# Design review: a nanobody against a Litoreibacter class V aminotransferase

Target, a class V aminotransferase from Litoreibacter (possibly a single domain): MITPTKMTADISICAQPSARDVGLIHTLGFKSILCNRPDGEAIDQSLYEEMRQAAAYSGLKAAYLPIGQDGPTEADVEKLAELVRTLPRPILAYCETGDRCERLINAMMASEV

Starting nanobody (VHH, 124 residues): QVQLVESGGGLVQAGGSLRLSCAASRYISRYAAMAWFRRAPGKEREFVAAIRWGGGSTYYADSVKGRFTISRDHAKNTVSLQMNSLRPEDTAVYYCAIIYFFNPDFTPESVDYWGQGTRVTVSA

Here is the predicted structure of the unmutated complex.
């Protein structure tokens, strides 16, 4: 079950879906997935390459921006800013629980000049 | 929640100029864009101009390019639109907008916050 939480007009977050969920992600209207979960955090984790392949079959774009437990860093925020310029919208970002995704997006929105 | 307050609208003769201003109630992310959209009577909102808040890159609709200039003032937390060589077809309500996750498509659906709008009327 996928339970997206809307963060902005264009970006929602969720806990990690399986590769089998990508068809539902497409049906929900998302055009891109953004993986914030580093590969190898759990034995049964769908790896990014599996998610990317499932996305390609469903006509979605996929991007990988892994955020470690200590993140996000300023560099992570800059990479997010670059990715969101070109990723088709709306975007669904995920990590294990969505918490790191939320921290990343909030850090971007809070960045001062 | 941010609030946007536009000012500077009014009545002007064709060929004249107006300057619109929009103040934000709190800081704006350096990654965001501030934009102006407009709605002419009986029409949908359309993009006019945008500026990246941190980097300062500017974008214009073809219909206003060369006549309108967007600018920002970080200290006052404002975006402005200098409108020169105004034409009757520029008559519209002009809306200030924030787009947190900038992309160059500039659709109203990507806008995160709208101002109330300020009316510009250009008489022949």

The site on the target combines helical residues (Val77, Glu78, Ala81, Val84, Arg85, Ile105 and Met108 to Ala110), strand residues Thr8 and Ile11, and loop residues Ala9, Asp10, Arg89 and Ser111 to Val113. The binder's CDR1 lies along the target's C-terminal stretch and reaches Val77 and Glu78, while CDR3 covers a hydrophobic patch and its polar rim.

All structures and binding outcomes here are computed, and none is measured. Numbering runs sequentially along each chain and follows no antibody scheme. Each mutant is compared with the parent sequence, the best design up to that point.

## 1. Phe101Tyr

As a result of Phe101Tyr in CDR3, predicted affinity decreases sharply. The parent's phenylalanine sits among target Thr8, Ile11, Val84, Ile105 and Met108, and its backbone hydrogen-bonds to target Arg89. The mutant has no reliable placement, but this largely nonpolar patch plausibly cannot accommodate an added hydroxyl.

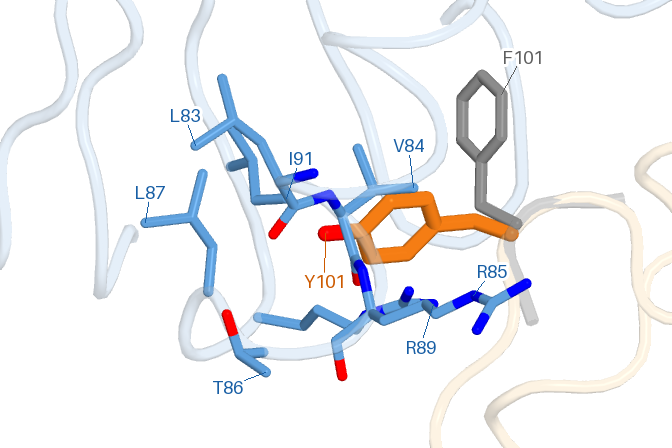
Phe101Tyr overlaid on the parent's pose near target Val84, Arg85 and Arg89, with the old side chain gray, the new one orange and target residues blue. Throughout, dashed lines are the polar contacts of just the one model drawn; only those that persist from model to model count as bonds in the text.

## 2. Ser110Asp

Ser110Asp versus the parent sequence gives a large predicted advantage to the parent. This CDR3 serine hydrogen-bonds to target Asp10. The mutant's position is uncertain, though aspartate would remove the donor and bring two negative charges together.

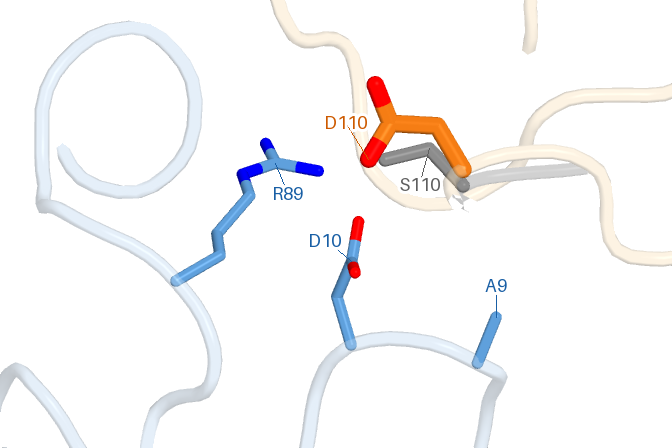
Ser110Asp overlaid on the parent's pose, with target Ala9, Asp10 and Arg89.

## 3. Ser110Glu

With Ser110Glu in place, the binder is predicted to fall far short of the parent sequence. No dependable complex emerges. Glutamate also cannot donate a hydrogen bond to target Asp10, and its extra reach apparently offers no escape from the repulsion.

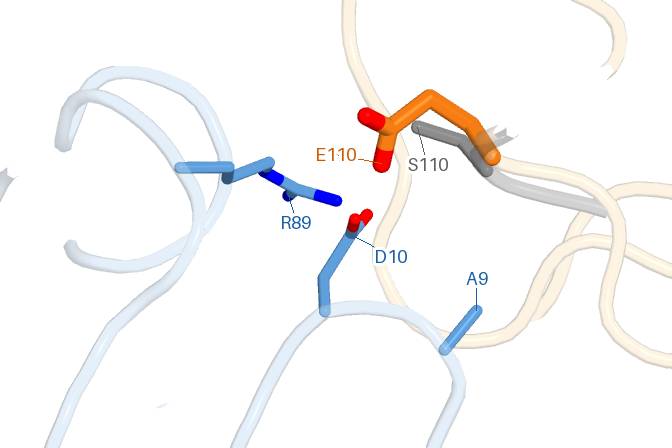
Ser110Glu on the parent's pose, beside target Ala9, Asp10 and Arg89.

## 4. Tyr27His

Of the parent sequence and the Tyr27His mutant, the better predicted binder is the mutant. Like tyrosine, this CDR1 histidine rests against target Ala110 and Glu112 and hydrogen-bonds to the Ala110 backbone. It adds a bond to the backbone of target Ser111, suggesting that a compact polar ring suits this helix end.

Elsewhere, binder Arg30 trades its salt bridge with target Glu78 for a bond to the Glu112 backbone, and binder Tyr100 gains contact with target Thr8. The change is carried forward.

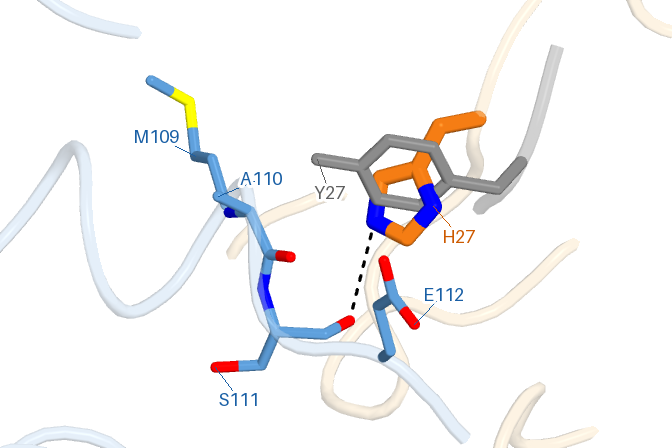
Tyr27His with target Met109, Ala110, Ser111 and Glu112.

## 5. Asn103Pro

Asn103Pro seems not to matter for predicted binding. The CDR3 asparagine leans against target Arg89, whereas proline only grazes it, so that contact appears to contribute little in this parent. Asn103 stays.

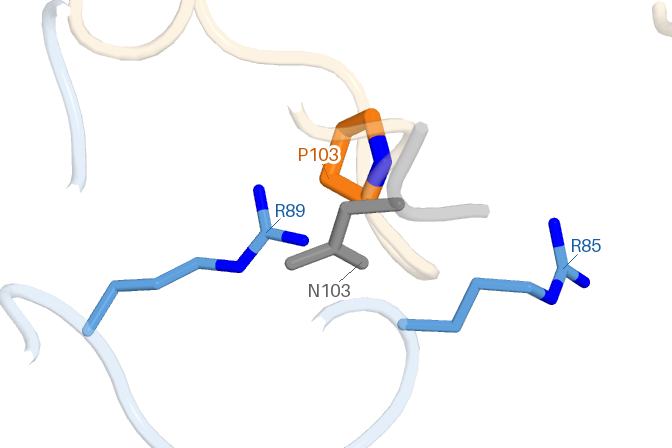
Asn103Pro with target Arg85 and Arg89.

## 6. Asp112Asn

As a result of Asp112Asn, computed affinity drops steeply. The CDR3 aspartate hydrogen-bonds to the backbone of target Ala9, and the mutant cannot be placed with confidence. Since the two side chains are similar in size, the charged carboxylate, a stronger acceptor, may be what matters.

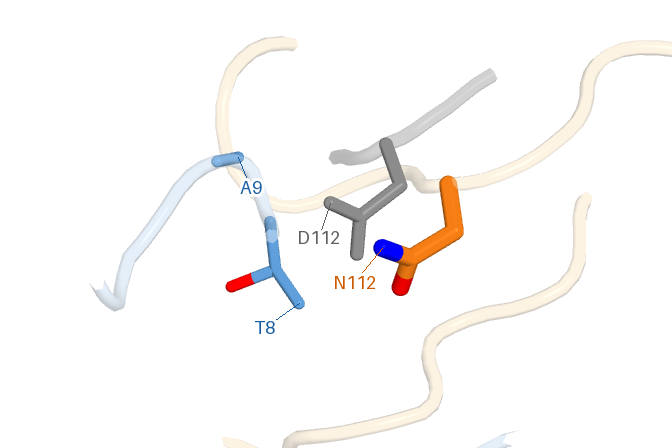
Asp112Asn with target Thr8 and Ala9.

## 7. Phe101Gly

Phe101Gly against the parent sequence leaves the parent far ahead in modelled binding. Glycine removes the ring that meets target Ile11, Val84, Ile105 and Met108, and no clear binding mode remains. Both an uncovered hydrophobic patch and a looser CDR3 could contribute.

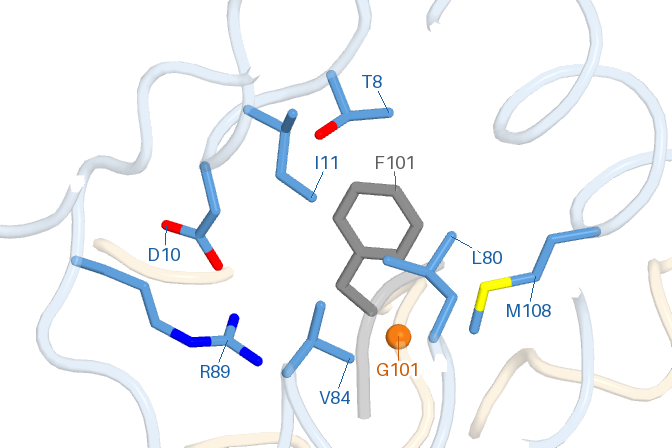
Phe101Gly on the parent's pose, near target Thr8, Ile11, Val84 and Met108.

## 8. Asp112Tyr

With Asp112Tyr in place, the binder is expected to underperform the parent sequence by a wide margin. Its pose is unresolved, but a bulky neutral ring seems a poor substitute for the carboxylate that engages target Ala9.

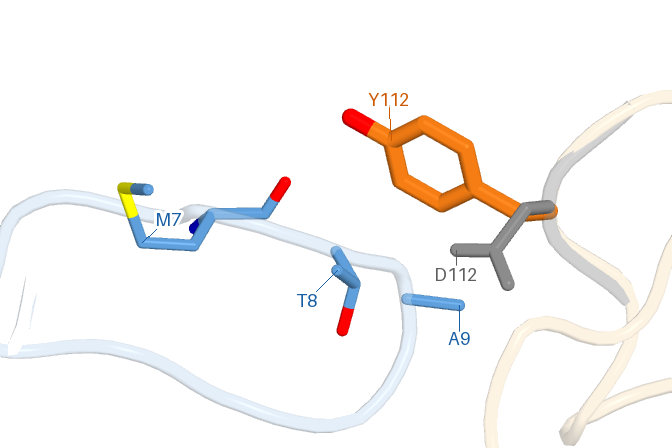
Asp112Tyr on the parent's pose, with target Met7, Thr8 and Ala9.

## 9. Ser110Lys

Between the parent sequence and Ser110Lys, the parent is by far the better predicted binder. Lysine replaces the hydrogen bond to target Asp10 with a salt bridge, but also brings its positive charge near target Arg89. With both acids faring poorly too, a small neutral donor seems best suited to this mixed-charge spot.

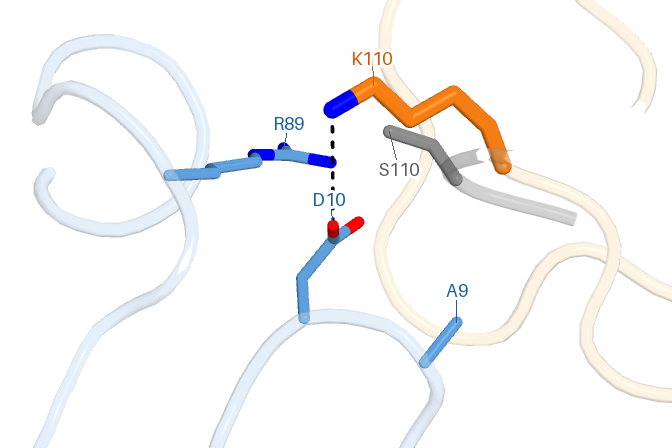
Ser110Lys with target Ala9, Asp10 and Arg89.

## 10. Tyr31Pro

Tyr31Pro seems to hurt predicted binding severely. The CDR1 tyrosine spans target Val77, Ala81, Met108 and Ser111. The mutant yields no trustworthy complex; proline probably cannot cover that surface and may also distort the loop.

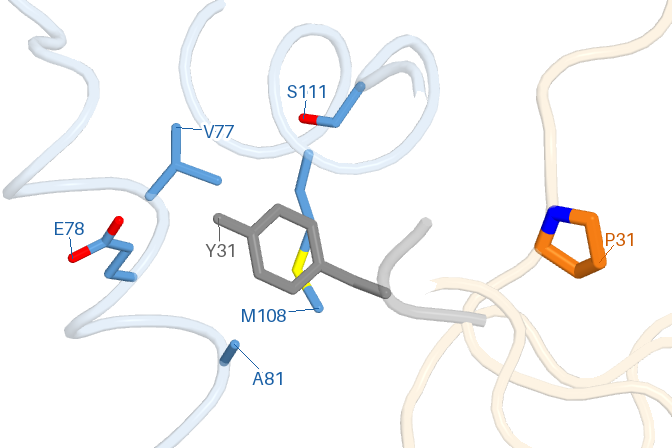
Tyr31Pro on the parent's pose, with target Val77, Glu78, Ala81, Met108 and Ser111.

## 11. Glu109Asp

After Glu109Asp, predicted affinity holds. Either acid at this CDR3 position only brushes target Ala9 and Asp10, which fits a peripheral role. Binder Arg30 regains its salt bridge with target Glu78 and loses its bond to the Glu112 backbone. The change is not kept.

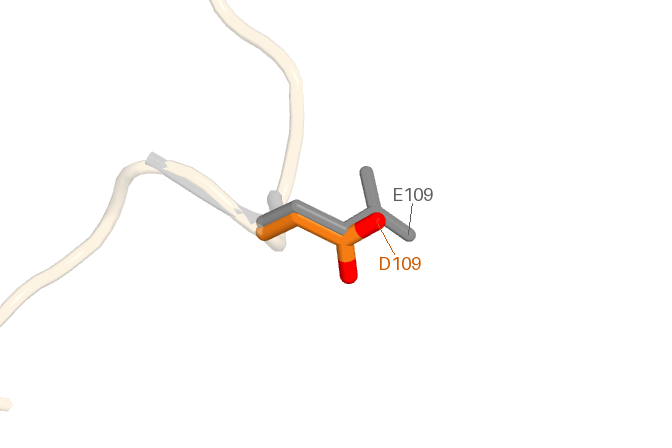
Glu109Asp, with no target residue close enough to be drawn.

## 12. Tyr31Arg

Tyr31Arg versus the parent sequence comes out heavily in the parent's favor for computed binding. Although target Glu78 is nearby as a possible partner, the mutant finds no convincing pose. Together with the proline result, this suggests that target Val77, Ala81 and Met108 prefer a broad aromatic face.

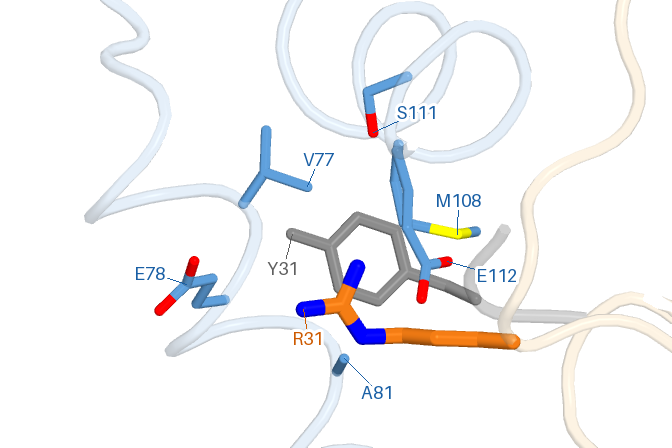
Tyr31Arg with target Val77, Glu78, Ala81 and Met108.

## 13. Tyr100Arg

With Tyr100Arg in CDR3, the binder is predicted to do far worse than the parent sequence. The tyrosine lies against target Thr8 and Met109. The new contacts cannot be assigned reliably, but a flexible charged chain is probably a poor match for the methionine.

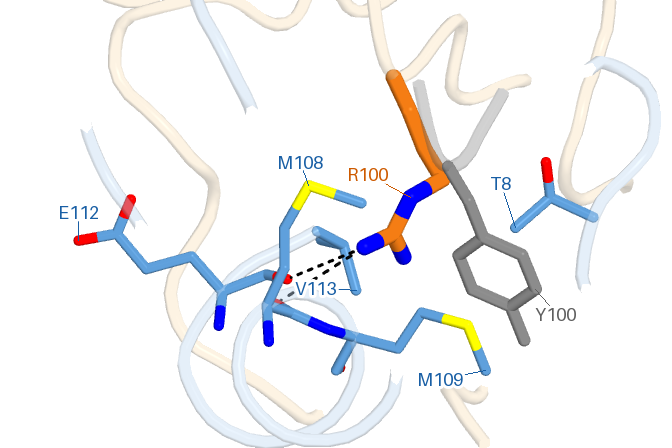
Tyr100Arg with target Thr8, Met108, Met109 and Glu112.

## 14. Phe101Pro

Of the parent sequence and Phe101Pro, the better binder in the model is the mutant. Proline keeps contact with target Val84 and Met108 but gives up Thr8, Ile11, Ile105 and the backbone bond to Arg89.

Its neighbors rearrange. Binder Tyr31 reaches target Glu78, and binder Asn103 hydrogen-bonds to target Asp10. Binder Tyr100 exchanges its packing against target Thr8 and Met109 for a backbone bond to Thr8, while binder Arg30 loses its bond to the target Glu112 backbone.

These contacts alone do not explain the gain. Proline may stiffen CDR3 while retaining some nonpolar contact, which glycine cannot do, and it adds no hydroxyl as tyrosine does. The change joins His27 in the parent sequence.

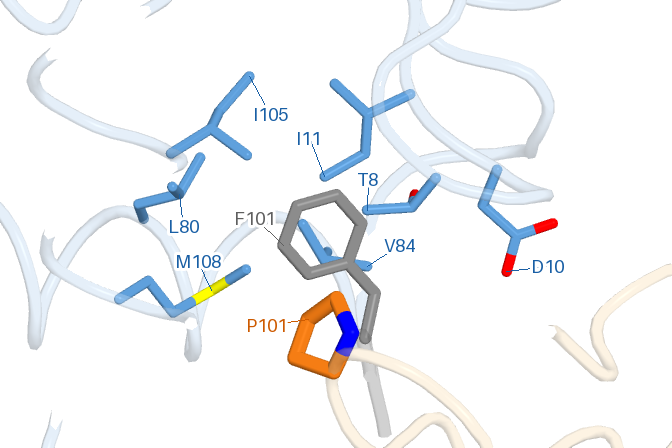
Phe101Pro with target Thr8, Ile11, Val84, Ile105 and Met108.

## 15. Arg52Glu

Arg52Glu in CDR2 seems to hurt predicted binding. The arginine sits near the like charge of target Arg85, and glutamate turns that pairing into a salt bridge. Binder Pro101 also gains contact with target Ile11, and the backbones of binder Pro101 and Phe102 bond to target Arg89.

However, binder Asn103 loses its hydrogen bonds to target Asp10 and Arg89, and binder Pro104 leaves target Arg85. This shift in CDR3 may cost more than the salt bridge returns, and Arg52 stays.

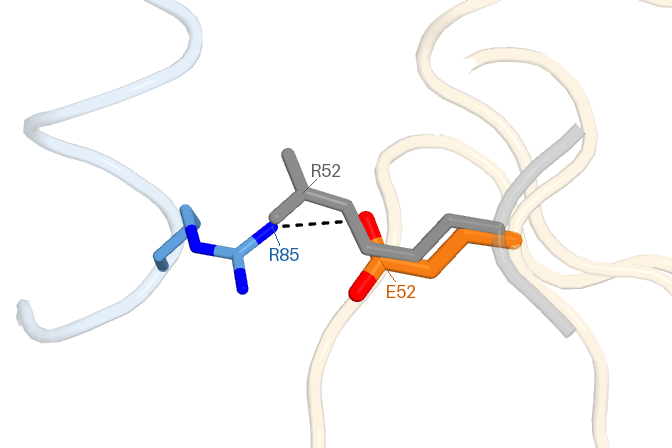
Arg52Glu with target Arg85.

## 16. His27Tyr

As a result of the reversion His27Tyr, expected affinity decreases greatly. Histidine has no consistent target contact in this parent, and the mutant has no settled pose, so contacts do not explain the loss. The direction does agree with the earlier preference for histidine.

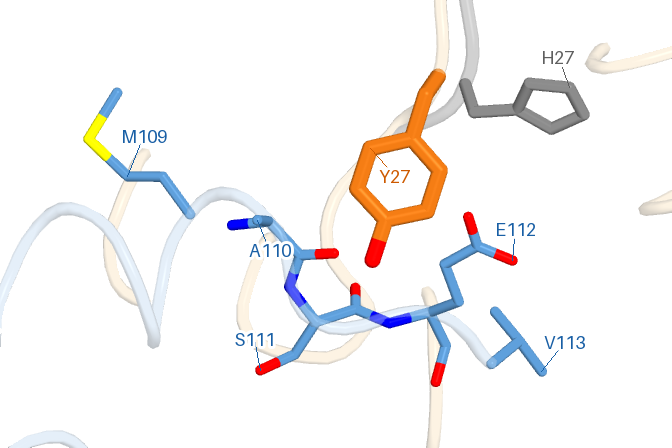
His27Tyr on the parent's pose, along target Met109 to Val113.

## 17. Phe102Leu

Phe102Leu against the parent sequence gives the parent a wide lead in predicted binding. The CDR3 phenylalanine rests against target Arg85. The mutant's geometry is uncertain, but leucine lacks the flat face that could stack with arginine or support a cation–π interaction.

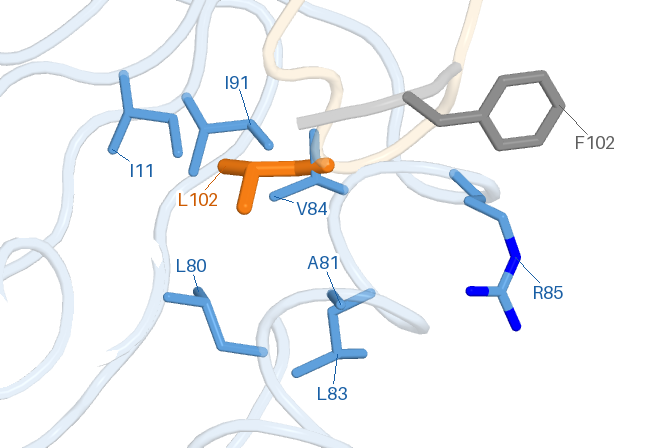
Phe102Leu on the parent's pose, near target Ala81, Val84 and Arg85.

## 18. Tyr100Phe

With Tyr100Phe in place, the binder is predicted to outperform the parent sequence. Where tyrosine makes a backbone hydrogen bond to target Thr8, phenylalanine nestles against Thr8, Met108 and Met109. Removing the hydroxyl probably lets the ring settle onto the methionines.

Binder Pro101 also gains contact with target Thr8 and Ile11, and binder His27 bonds to the backbone of target Met109. The change is kept.

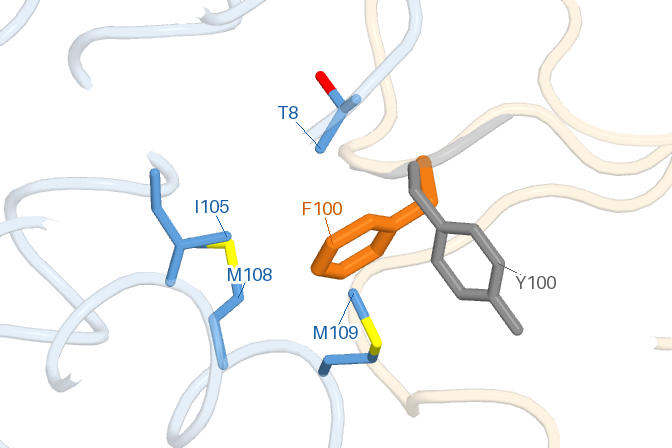
Tyr100Phe with target Thr8, Ile105, Met108 and Met109.

## Final design and what the target favors

The best design is Tyr27His/Tyr100Phe/Phe101Pro. It is predicted to bind far better than the starting nanobody, and its interface is modelled with confidence.

Final sequence: QVQLVESGGGLVQAGGSLRLSCAASRHISRYAAMAWFRRAPGKEREFVAAIRWGGGSTYYADSVKGRFTISRDHAKNTVSLQMNSLRPEDTAVYYCAIIFPFNPDFTPESVDYWGQGTRVTVSA

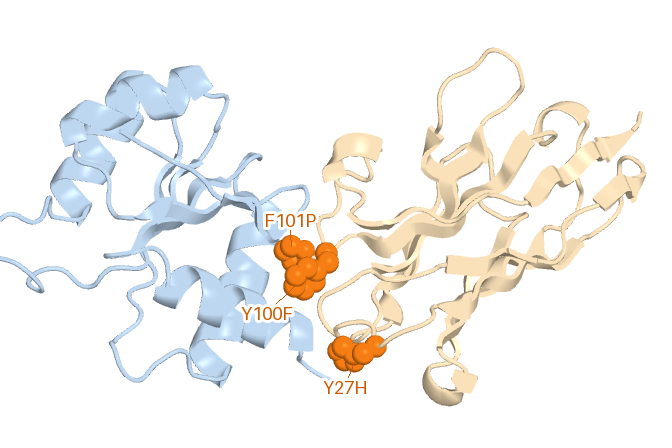
The final complex, with the target pale blue, the binder pale orange and the Tyr27His/Tyr100Phe/Phe101Pro side chains as orange spheres.

The predictions favor a nonpolar CDR3 center, with binder Phe100 on target Met108 and Met109, binder Pro101 on target Ile11 and Val84, and an aromatic ring at binder 102 against target Arg85. In CDR1 they favor histidine at 27, bonding to the target backbone, and tyrosine at 31 across the helical surface. At the rim they favor binder Ser110 as a small neutral partner for target Asp10, and binder Asp112 as an acceptor for the target Ala9 backbone.

They disfavor arginine at binder 31 or 100, proline at 31, tyrosine or glycine at 101, leucine at 102, either charge at 110 and loss of the acid at 112. Binder positions 103 and 109 each tolerate the one change tried, although Asn103 forms its hydrogen bonds only in later designs and may be less free there. New salt bridges deserve caution on this surface, since those formed from binder positions 52 and 110 both come with weaker predicted binding.